# Fitting a helical minibinder to the loops of a short-chain alcohol dehydrogenase

A protein surface built largely from loops poses a mixed chemical problem. Greasy side chains sit beside exposed backbone groups and charged residues, and a binder that covers them must make up for the water it strips from the polar ones. This site on a short-chain alcohol dehydrogenase is such a surface, with loops flanked by helices and arginines close to hydrophobic patches.

The target sequence is: MTSNSPKSLAGRLALVTGATRGIGWAVAKGLAEAGAHVIAVGRTQGALEALDDEIVAATGEHATLVPMDLREADGLDHLGAAIHERWGKLDIVIGAAGLLGPLTPVSHLEPKGWDMILSTNLTANWRLIRAMDPLLRASDAGRAVFFSSSVAKSRPAFWGAYAATKAALEALVDVYADETENTPIRALCVDPGAMRTRMRAGAFPGEAPETVPAPETIVPFIVDLVRPDRQPPKGVARFKDRGQESPSIDA

The starting design, a 64-residue minibinder with three helices, is: SFEELIYELLESFSEEEVVEIMKKYQLEDLEDAGIKLDTEEKKQAFKEQVGKDSRMYIAYIKSK

The predicted pose of the binder on its target:
Amino acid sequence: MTSNSPKSLAGRLALVTGATRGIGWAVAKGLAEAGAHVIAVGRTQGALEALDDEIVAATGEHATLVPMDLREADGLDHLGAAIHERWGKLDIVIGAAGLLGPLTPVSHLEPKGWDMILSTNLTANWRLIRAMDPLLRASDAGRAVFFSSSVAKSRPAFWGAYAATKAALEALVDVYADETENTPIRALCVDPGAMRTRMRAGAFPGEAPETVPAPETIVPFIVDLVRPDRQPPKGVARFKDRGQESPSIDA
Amino acid sequence: SFEELIYELLESFSEEEVVEIMKKYQLEDLEDAGIKLDTEEKKQAFKEQVGKDSRMYIAYIKSK
């Protein structure tokens, strides 16, 4: 509790995929600190438990931990059923899982690499939407946020499948936002911009944190986007444009 | 940008060192996605492929 007013997400139920590292971890913790009950989804049990320890230390309450491989066809459907049985709704979905995959010319990418990148970055997020849509409809203010990348538009050489999946994800989420505009659901993508990555941290261990933003810096931006008392824009909200009167949203 | 990071790495490390950094990153990327390389043969084949891809990428970056 950072003020004399109620926490902004008090009473909300949030599901975060990719919660075991990076932006997903930071967002899961930040949503919990803002008052939401967090269902944290990731593959590594130990990392989920470590996240839960931090959430308990900050809030006094446990998250719900779900070890899962998002590529398994039935896993998200089963989770959706369990959420329905226990809570009857879902207020916030954060799709933060992703795979960079091989950086290679488009013509050289092997079919296995192509399939891995698509299944992780695109198909899993479609399954997430499919499984959680009925639960979001039961919320009075459903929010679905998916992490994209600037490469969806810049499309640098060697990034073919990753760029294609992020562009496709942006298109998919835009369509979903249009389909749900007459409901309480609001869906959008977020471009987090450059963040301090594991690669950079490993290569430059003495680098001061202020030179490249840590994943935690995006948390207030995400919390604000998912508030029930605000209408987020659709399209792609870019973190680098935060604090402008009218944040840029690609149309 | 990733391109900018690779330029910065090349200022601090040799090309061979950057290739090794990229191999480590790609293994972690697979691990985070839940993809397990469960034999030394699979790990070595993956590192070899990443090495070829990384050298090609570095050559591309340097030619710009």

Each variant is made from the best design so far, called the template, and compared with it. All structures and effects on binding described here are computer predictions, not measurements.

## The hydrophobic surface around the target's Leu100 and Met199

Y25F+Q26Y changes neighboring residues in the binder's second helix, and the variant is superior by the score. Phe25 lies against the target's Leu100 and Met199 just as Tyr25 does, but brings no hydroxyl to that greasy patch. Gln26 makes a hydrogen bond to the backbone of the target's Gly101, whereas Tyr26 spreads its ring over Leu100, Gly101 and Pro102. The binder's Val50 also gains a contact with that proline.

Broader nonpolar coverage is a plausible reason for the gain, although neither substitution can be credited alone. Both enter the template.

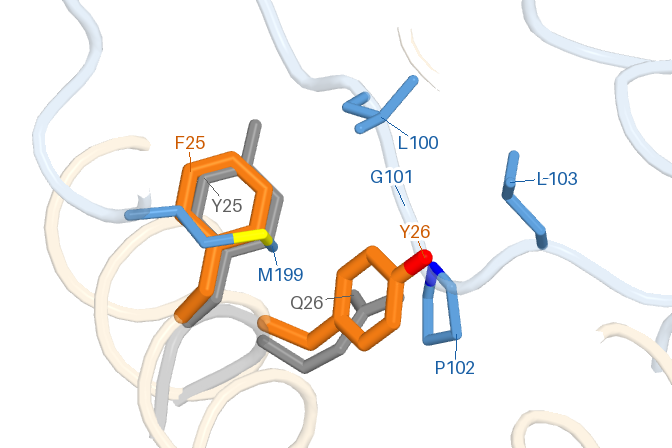
Y25F+Q26Y beside the target's Leu100, Gly101, Pro102 and Met199, with old side chains in gray, new ones in orange and target residues in blue. These views use one predicted model apiece and draw its polar contacts as dashes; a bond that most other predictions lack is treated as absent in the text.

L9F+Y57F, in the first and third helices, is inferior by the score. Leu9 touches the target's Phe204, and the larger Phe9 reaches Met199 and Ala203 as well. However, Phe57 keeps the target's Phe158 while losing the contact that Tyr57 has with Leu103. The binder's Ile21 also leaves Met199, and its Gly34 loses a backbone hydrogen bond to the target's Arg71. These losses may outweigh the extra reach, and the template keeps Leu9 and Tyr57.

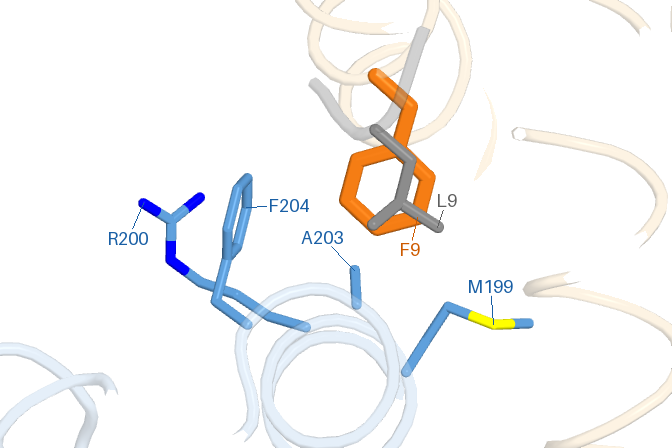
L9F with the target's Met199, Arg200, Ala203 and Phe204.

## Polar groups from the target's Leu100 to Thr104

D29E lengthens an acidic side chain in the second helix and leaves the score about level. Both Asp29 and Glu29 accept hydrogen bonds from the backbone of the target's Leu100 and Gly101, which may explain the tie. Glutamate gives up a salt bridge to the target's Arg21, while elsewhere the binder trades some nonpolar contacts for hydrogen bonds. Asp29 stays.

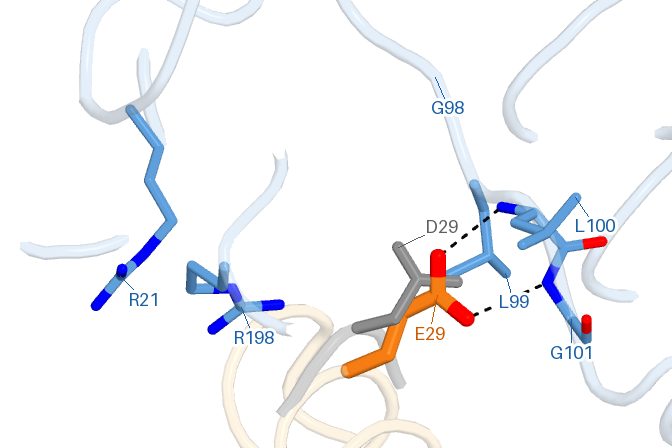
D29E beside the target's Arg21, Leu99, Leu100 and Gly101.

With D53S, in the third helix, the design is superior by the score. Asp53 touches the target's Thr104 and forms a hydrogen bond with it, while Ser53 keeps only the touch in this model. The contacts do not explain the improvement, but a small neutral side chain may cost less to remove from water than a carboxylate does. Ser53 is carried forward.

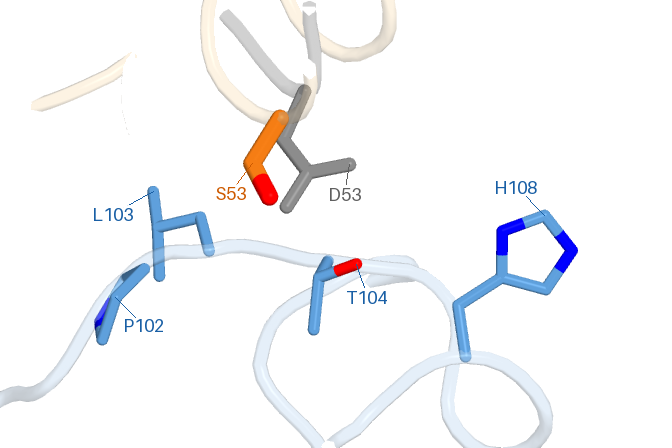
D53S near the target's Pro102, Leu103, Thr104 and His108.

Y26R, in the second helix, proves far inferior by the score. In the current template, Tyr26 covers the target's Gly101 and Pro102 and also forms a hydrogen bond to the backbone of Leu103. With arginine there, the binder cannot be placed reliably, so there are no new contacts to interpret. A flexible, charged chain is probably a poor replacement for a flat ring against this loop. The template is unchanged.

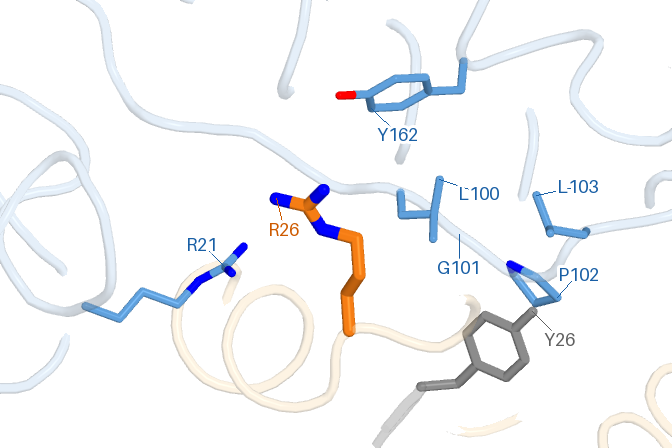
Y26R, laid onto the earlier design's pose, with the target's Arg21, Leu100 to Leu103 and Tyr162.

## The surfaces at the target's Phe158 and Pro102

Y60G removes a side chain near the end of the third helix, and the result is far inferior by the score. Tyr60 rests against the target's Ala157 and Phe158, whereas the glycine variant yields no trustworthy arrangement of the complex. Glycine offers nothing to cover that patch and also tends to loosen helices, so either effect could be responsible. Tyr60 is retained.

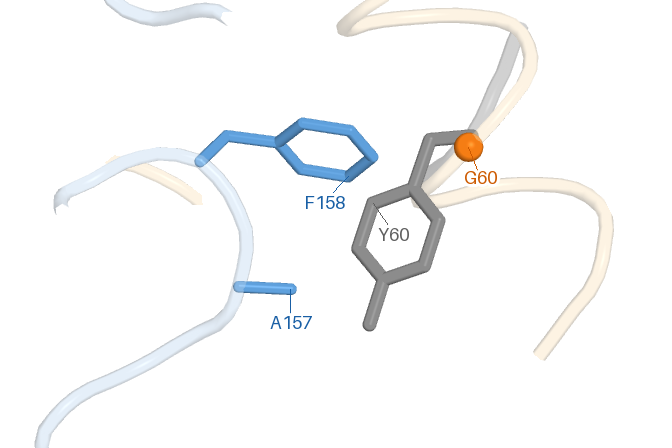
Y60G opposite the target's Ala157 and Phe158.

V50A trims another side chain in the third helix and is superior by the score. Valine and alanine both touch the target's Pro102, so the contacts alone give no reason. Alanine favors a helix more than valine does, and its methyl group may fit more easily against the proline ring. Ala50 joins the template.

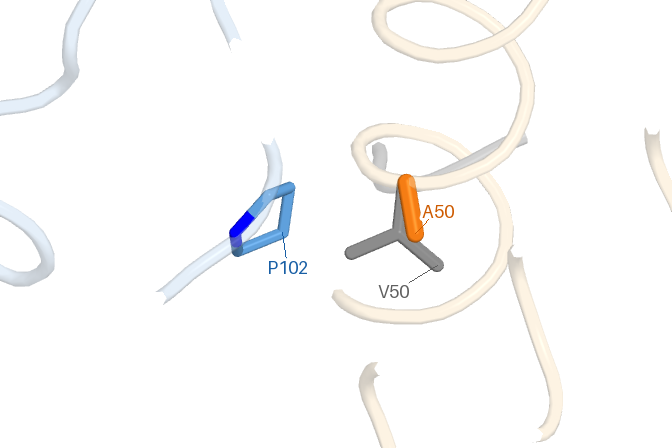
V50A beside the target's Pro102.

By the score, Y26M in the second helix is far inferior to the template. Met26 only grazes the target's Gly101, Pro102 and Leu103, and the tyrosine's hydrogen bond to the backbone is gone. Although some contacts appear elsewhere, the binder's Ala50 and Tyr57 lose theirs with Pro102 and Leu103, respectively. Hydrophobic character alone seems insufficient at this position, and Tyr26 stays.

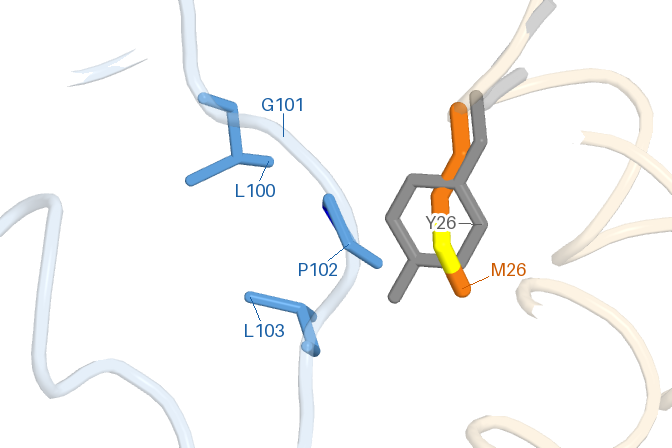
Y26M along the target's Leu100, Gly101, Pro102 and Leu103.

D29P, in the same helix, also comes out far inferior by the score. Asp29 lies against the target's Leu99 and Leu100 and bonds to the backbone of Leu100 and Gly101, while Pro29 merely brushes Arg21, Gly98 and Leu99. The binder shifts, parting its Leu30 from the target's Met116 and its Ala33 from Leu99, and breaking the salt bridge from its Asp32 to Arg198.

Proline cannot replace the carboxylate's hydrogen bonds and may distort the helix too. Given that glutamate is tolerated, an acidic group here probably helps hold the helix in register with the loop. The variant is set aside.

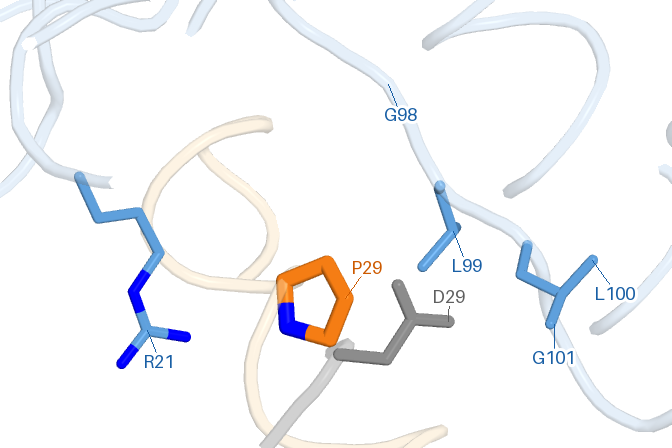
D29P with the target's Arg21 and Gly98 to Gly101.

F46Y adds a hydroxyl to a ring in the third helix, giving a design that is superior by the score. Phe46 contacts the target's Pro102, and Tyr46 keeps that contact while extending to Met116. The gain may come from spanning the loop and the neighboring helix with a single side chain, since no new hydrogen bond appears. Tyr46 becomes part of the template.

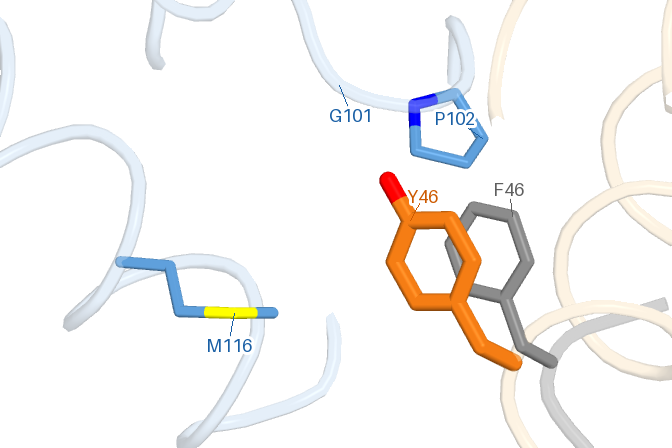
F46Y near the target's Gly101, Pro102 and Met116.

## The flanking helices and the arginine-bearing loops

L5P+L30I alters the first and second helices and is far inferior by the score. Leu5 nestles against the target's Met199, Arg200 and Phe204, but Pro5 touches only Arg196. Ile30 keeps the same target partners as Leu30, namely Leu99 and Met116. Among other rearrangements, the binder's Tyr46 leaves Met116, and its Ser53 loses a hydrogen bond to Thr104 that is present in the current template.

Proline is the likelier cause, because it removes a hydrophobic side chain and disfavors the helix, but the pair does not isolate it. Neither substitution is kept.

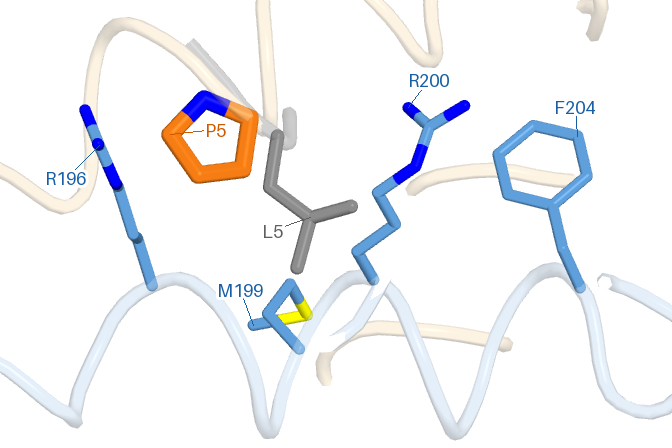
L5P beside the target's Arg196, Met199, Arg200 and Phe204.

G34R, in the loop between the binder's second and third helices, ranks as far inferior by the score. Gly34 makes only glancing contact with the target's Arg43 and Asp69. Arg34 lies along Arg43 and forms hydrogen bonds to the target's Thr20 and Thr44, yet the binder's Ile35 loses its contact with Arg71, and Ser53 again loses its bond to Thr104. The new bonds may not repay the cost of bringing positive charges together, or the turn may need glycine's backbone freedom. Gly34 remains.

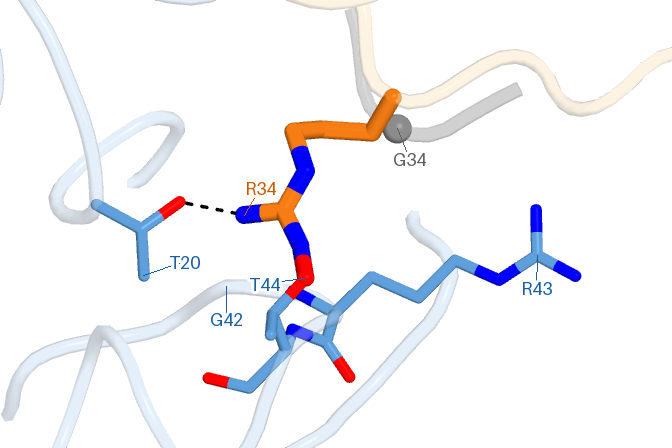
G34R among the target's Thr20, Gly42, Arg43 and Thr44.

## The target's Pro102 loop and its surroundings

A50I places a larger side chain in the third helix and is inferior by the score. Like alanine, isoleucine touches the target's Pro102. The binder's Gln49 gains a contact with Glu110, but its Ser53 loses both the Pro102 contact and the Thr104 hydrogen bond, and its Leu30 leaves Leu99. Alanine has now outranked both valine and isoleucine, suggesting that branched bulk here keeps the helix from settling against the loop. The template keeps Ala50.

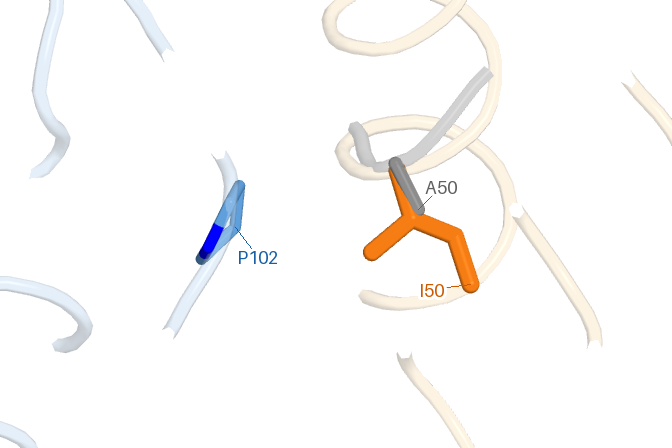
A50I next to the target's Pro102.

G34L+Y46R, which changes the binder's loop and third helix, is far inferior by the score. In the template, Gly34 sits lightly by the target's Arg43 and Asp69, and Tyr46 spans Pro102 and Met116. The variant has no dependable predicted placement. Leucine may strain the turn, and arginine may put charge on a nonpolar patch, but their effects cannot be separated. Both are dropped.

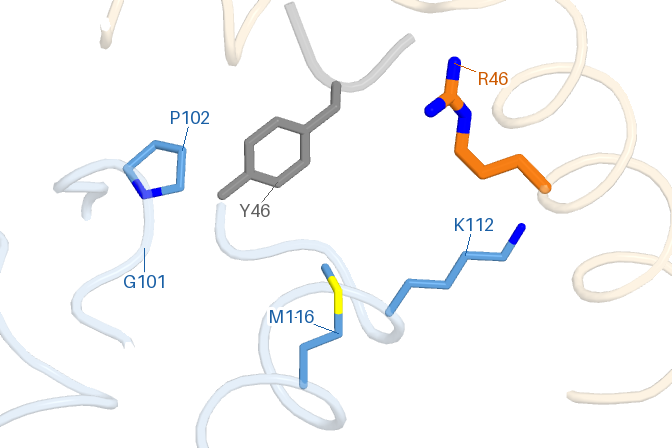
Y46R, laid onto the earlier design's pose, with the target's Gly101, Pro102, Lys112 and Met116.

Y26F+E28F puts two phenylalanines in the second helix, and the score marks it as far inferior. Phe26 covers the target's Leu100 through Leu103 but cannot make the tyrosine's hydrogen bond to the Leu103 backbone. Phe28 still touches the target's Arg198, without the salt bridge that Glu28 makes. The binder's Tyr46 also loses Met116, and its Ala50 and Ser53 lose Pro102. Each substitution removes a polar interaction, so either could matter, and neither is adopted.

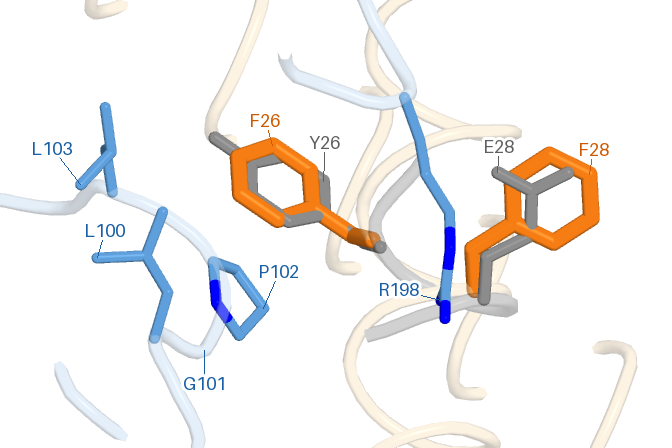
Y26F+E28F with the target's Leu100 to Leu103 and Arg198.

F2I+Y26F, in the first and second helices, is likewise far inferior by the score. Phe2 contacts the target's Leu103, Trp159 and Met199, whereas Ile2 reaches only Trp159. Phe26 again covers the loop without bonding to its backbone, and the binder's Tyr46, Ala50 and Ser53 lose the same contacts as in the previous variant, although its Tyr57 gains a hydrogen bond to Trp159. The repeated pattern suggests that the Tyr26 hydroxyl helps seat the third helix, but Y26F is never tested alone. The template stands.

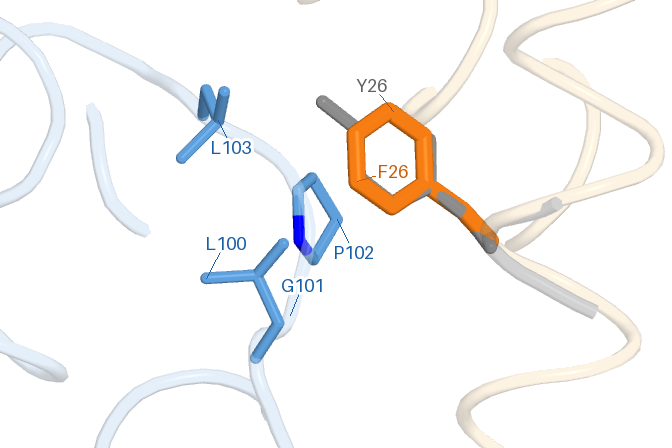
Y26F against the target's Leu100, Gly101, Pro102 and Leu103.

## The whole interface

The best design in the series carries Y25F+Q26Y+F46Y+V50A+D53S. It is far superior to the start by the score, and its interface is predicted with confidence.

Its sequence is: SFEELIYELLESFSEEEVVEIMKKFYLEDLEDAGIKLDTEEKKQAYKEQAGKSSRMYIAYIKSK

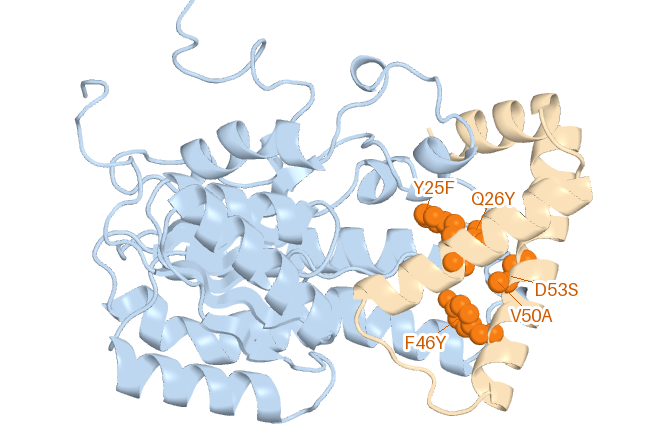
The whole final complex, with the target in pale blue, the binder in pale orange and side chains that differ from the start as orange spheres.

The predictions favor a binder that both covers the target's loop from Leu99 to Thr104 and forms hydrogen bonds to its backbone. On the binder, that means tyrosine at 26, supplying a ring and a hydroxyl, and a carboxylate at 29, where aspartate and glutamate fare about equally. Around the target's Pro102, the preferred binder residues are tyrosine at 46, a small alanine at 50 and a neutral serine at 53.

On either side, the favored model uses hydrophobic and aromatic side chains. The binder's Phe2, Leu5, Leu9 and Phe25 cover the region around the target's Met199 and Phe204, while its Met56, Tyr57 and Tyr60 gather around Phe158. The binder's acidic Glu8, Glu28, Glu31 and Asp32 pair with target arginines. Of these flanking positions, only Tyr60 is tested on its own.

The predictions disfavor proline in the contacting helices, branched bulk at 50, large residues in place of Gly34, and removal of the aromatic rings that face the target. Added contacts do not reliably help, and the designs with the best predicted binding keep the hydrogen bonds to the loop backbone together with the close nonpolar fit around them.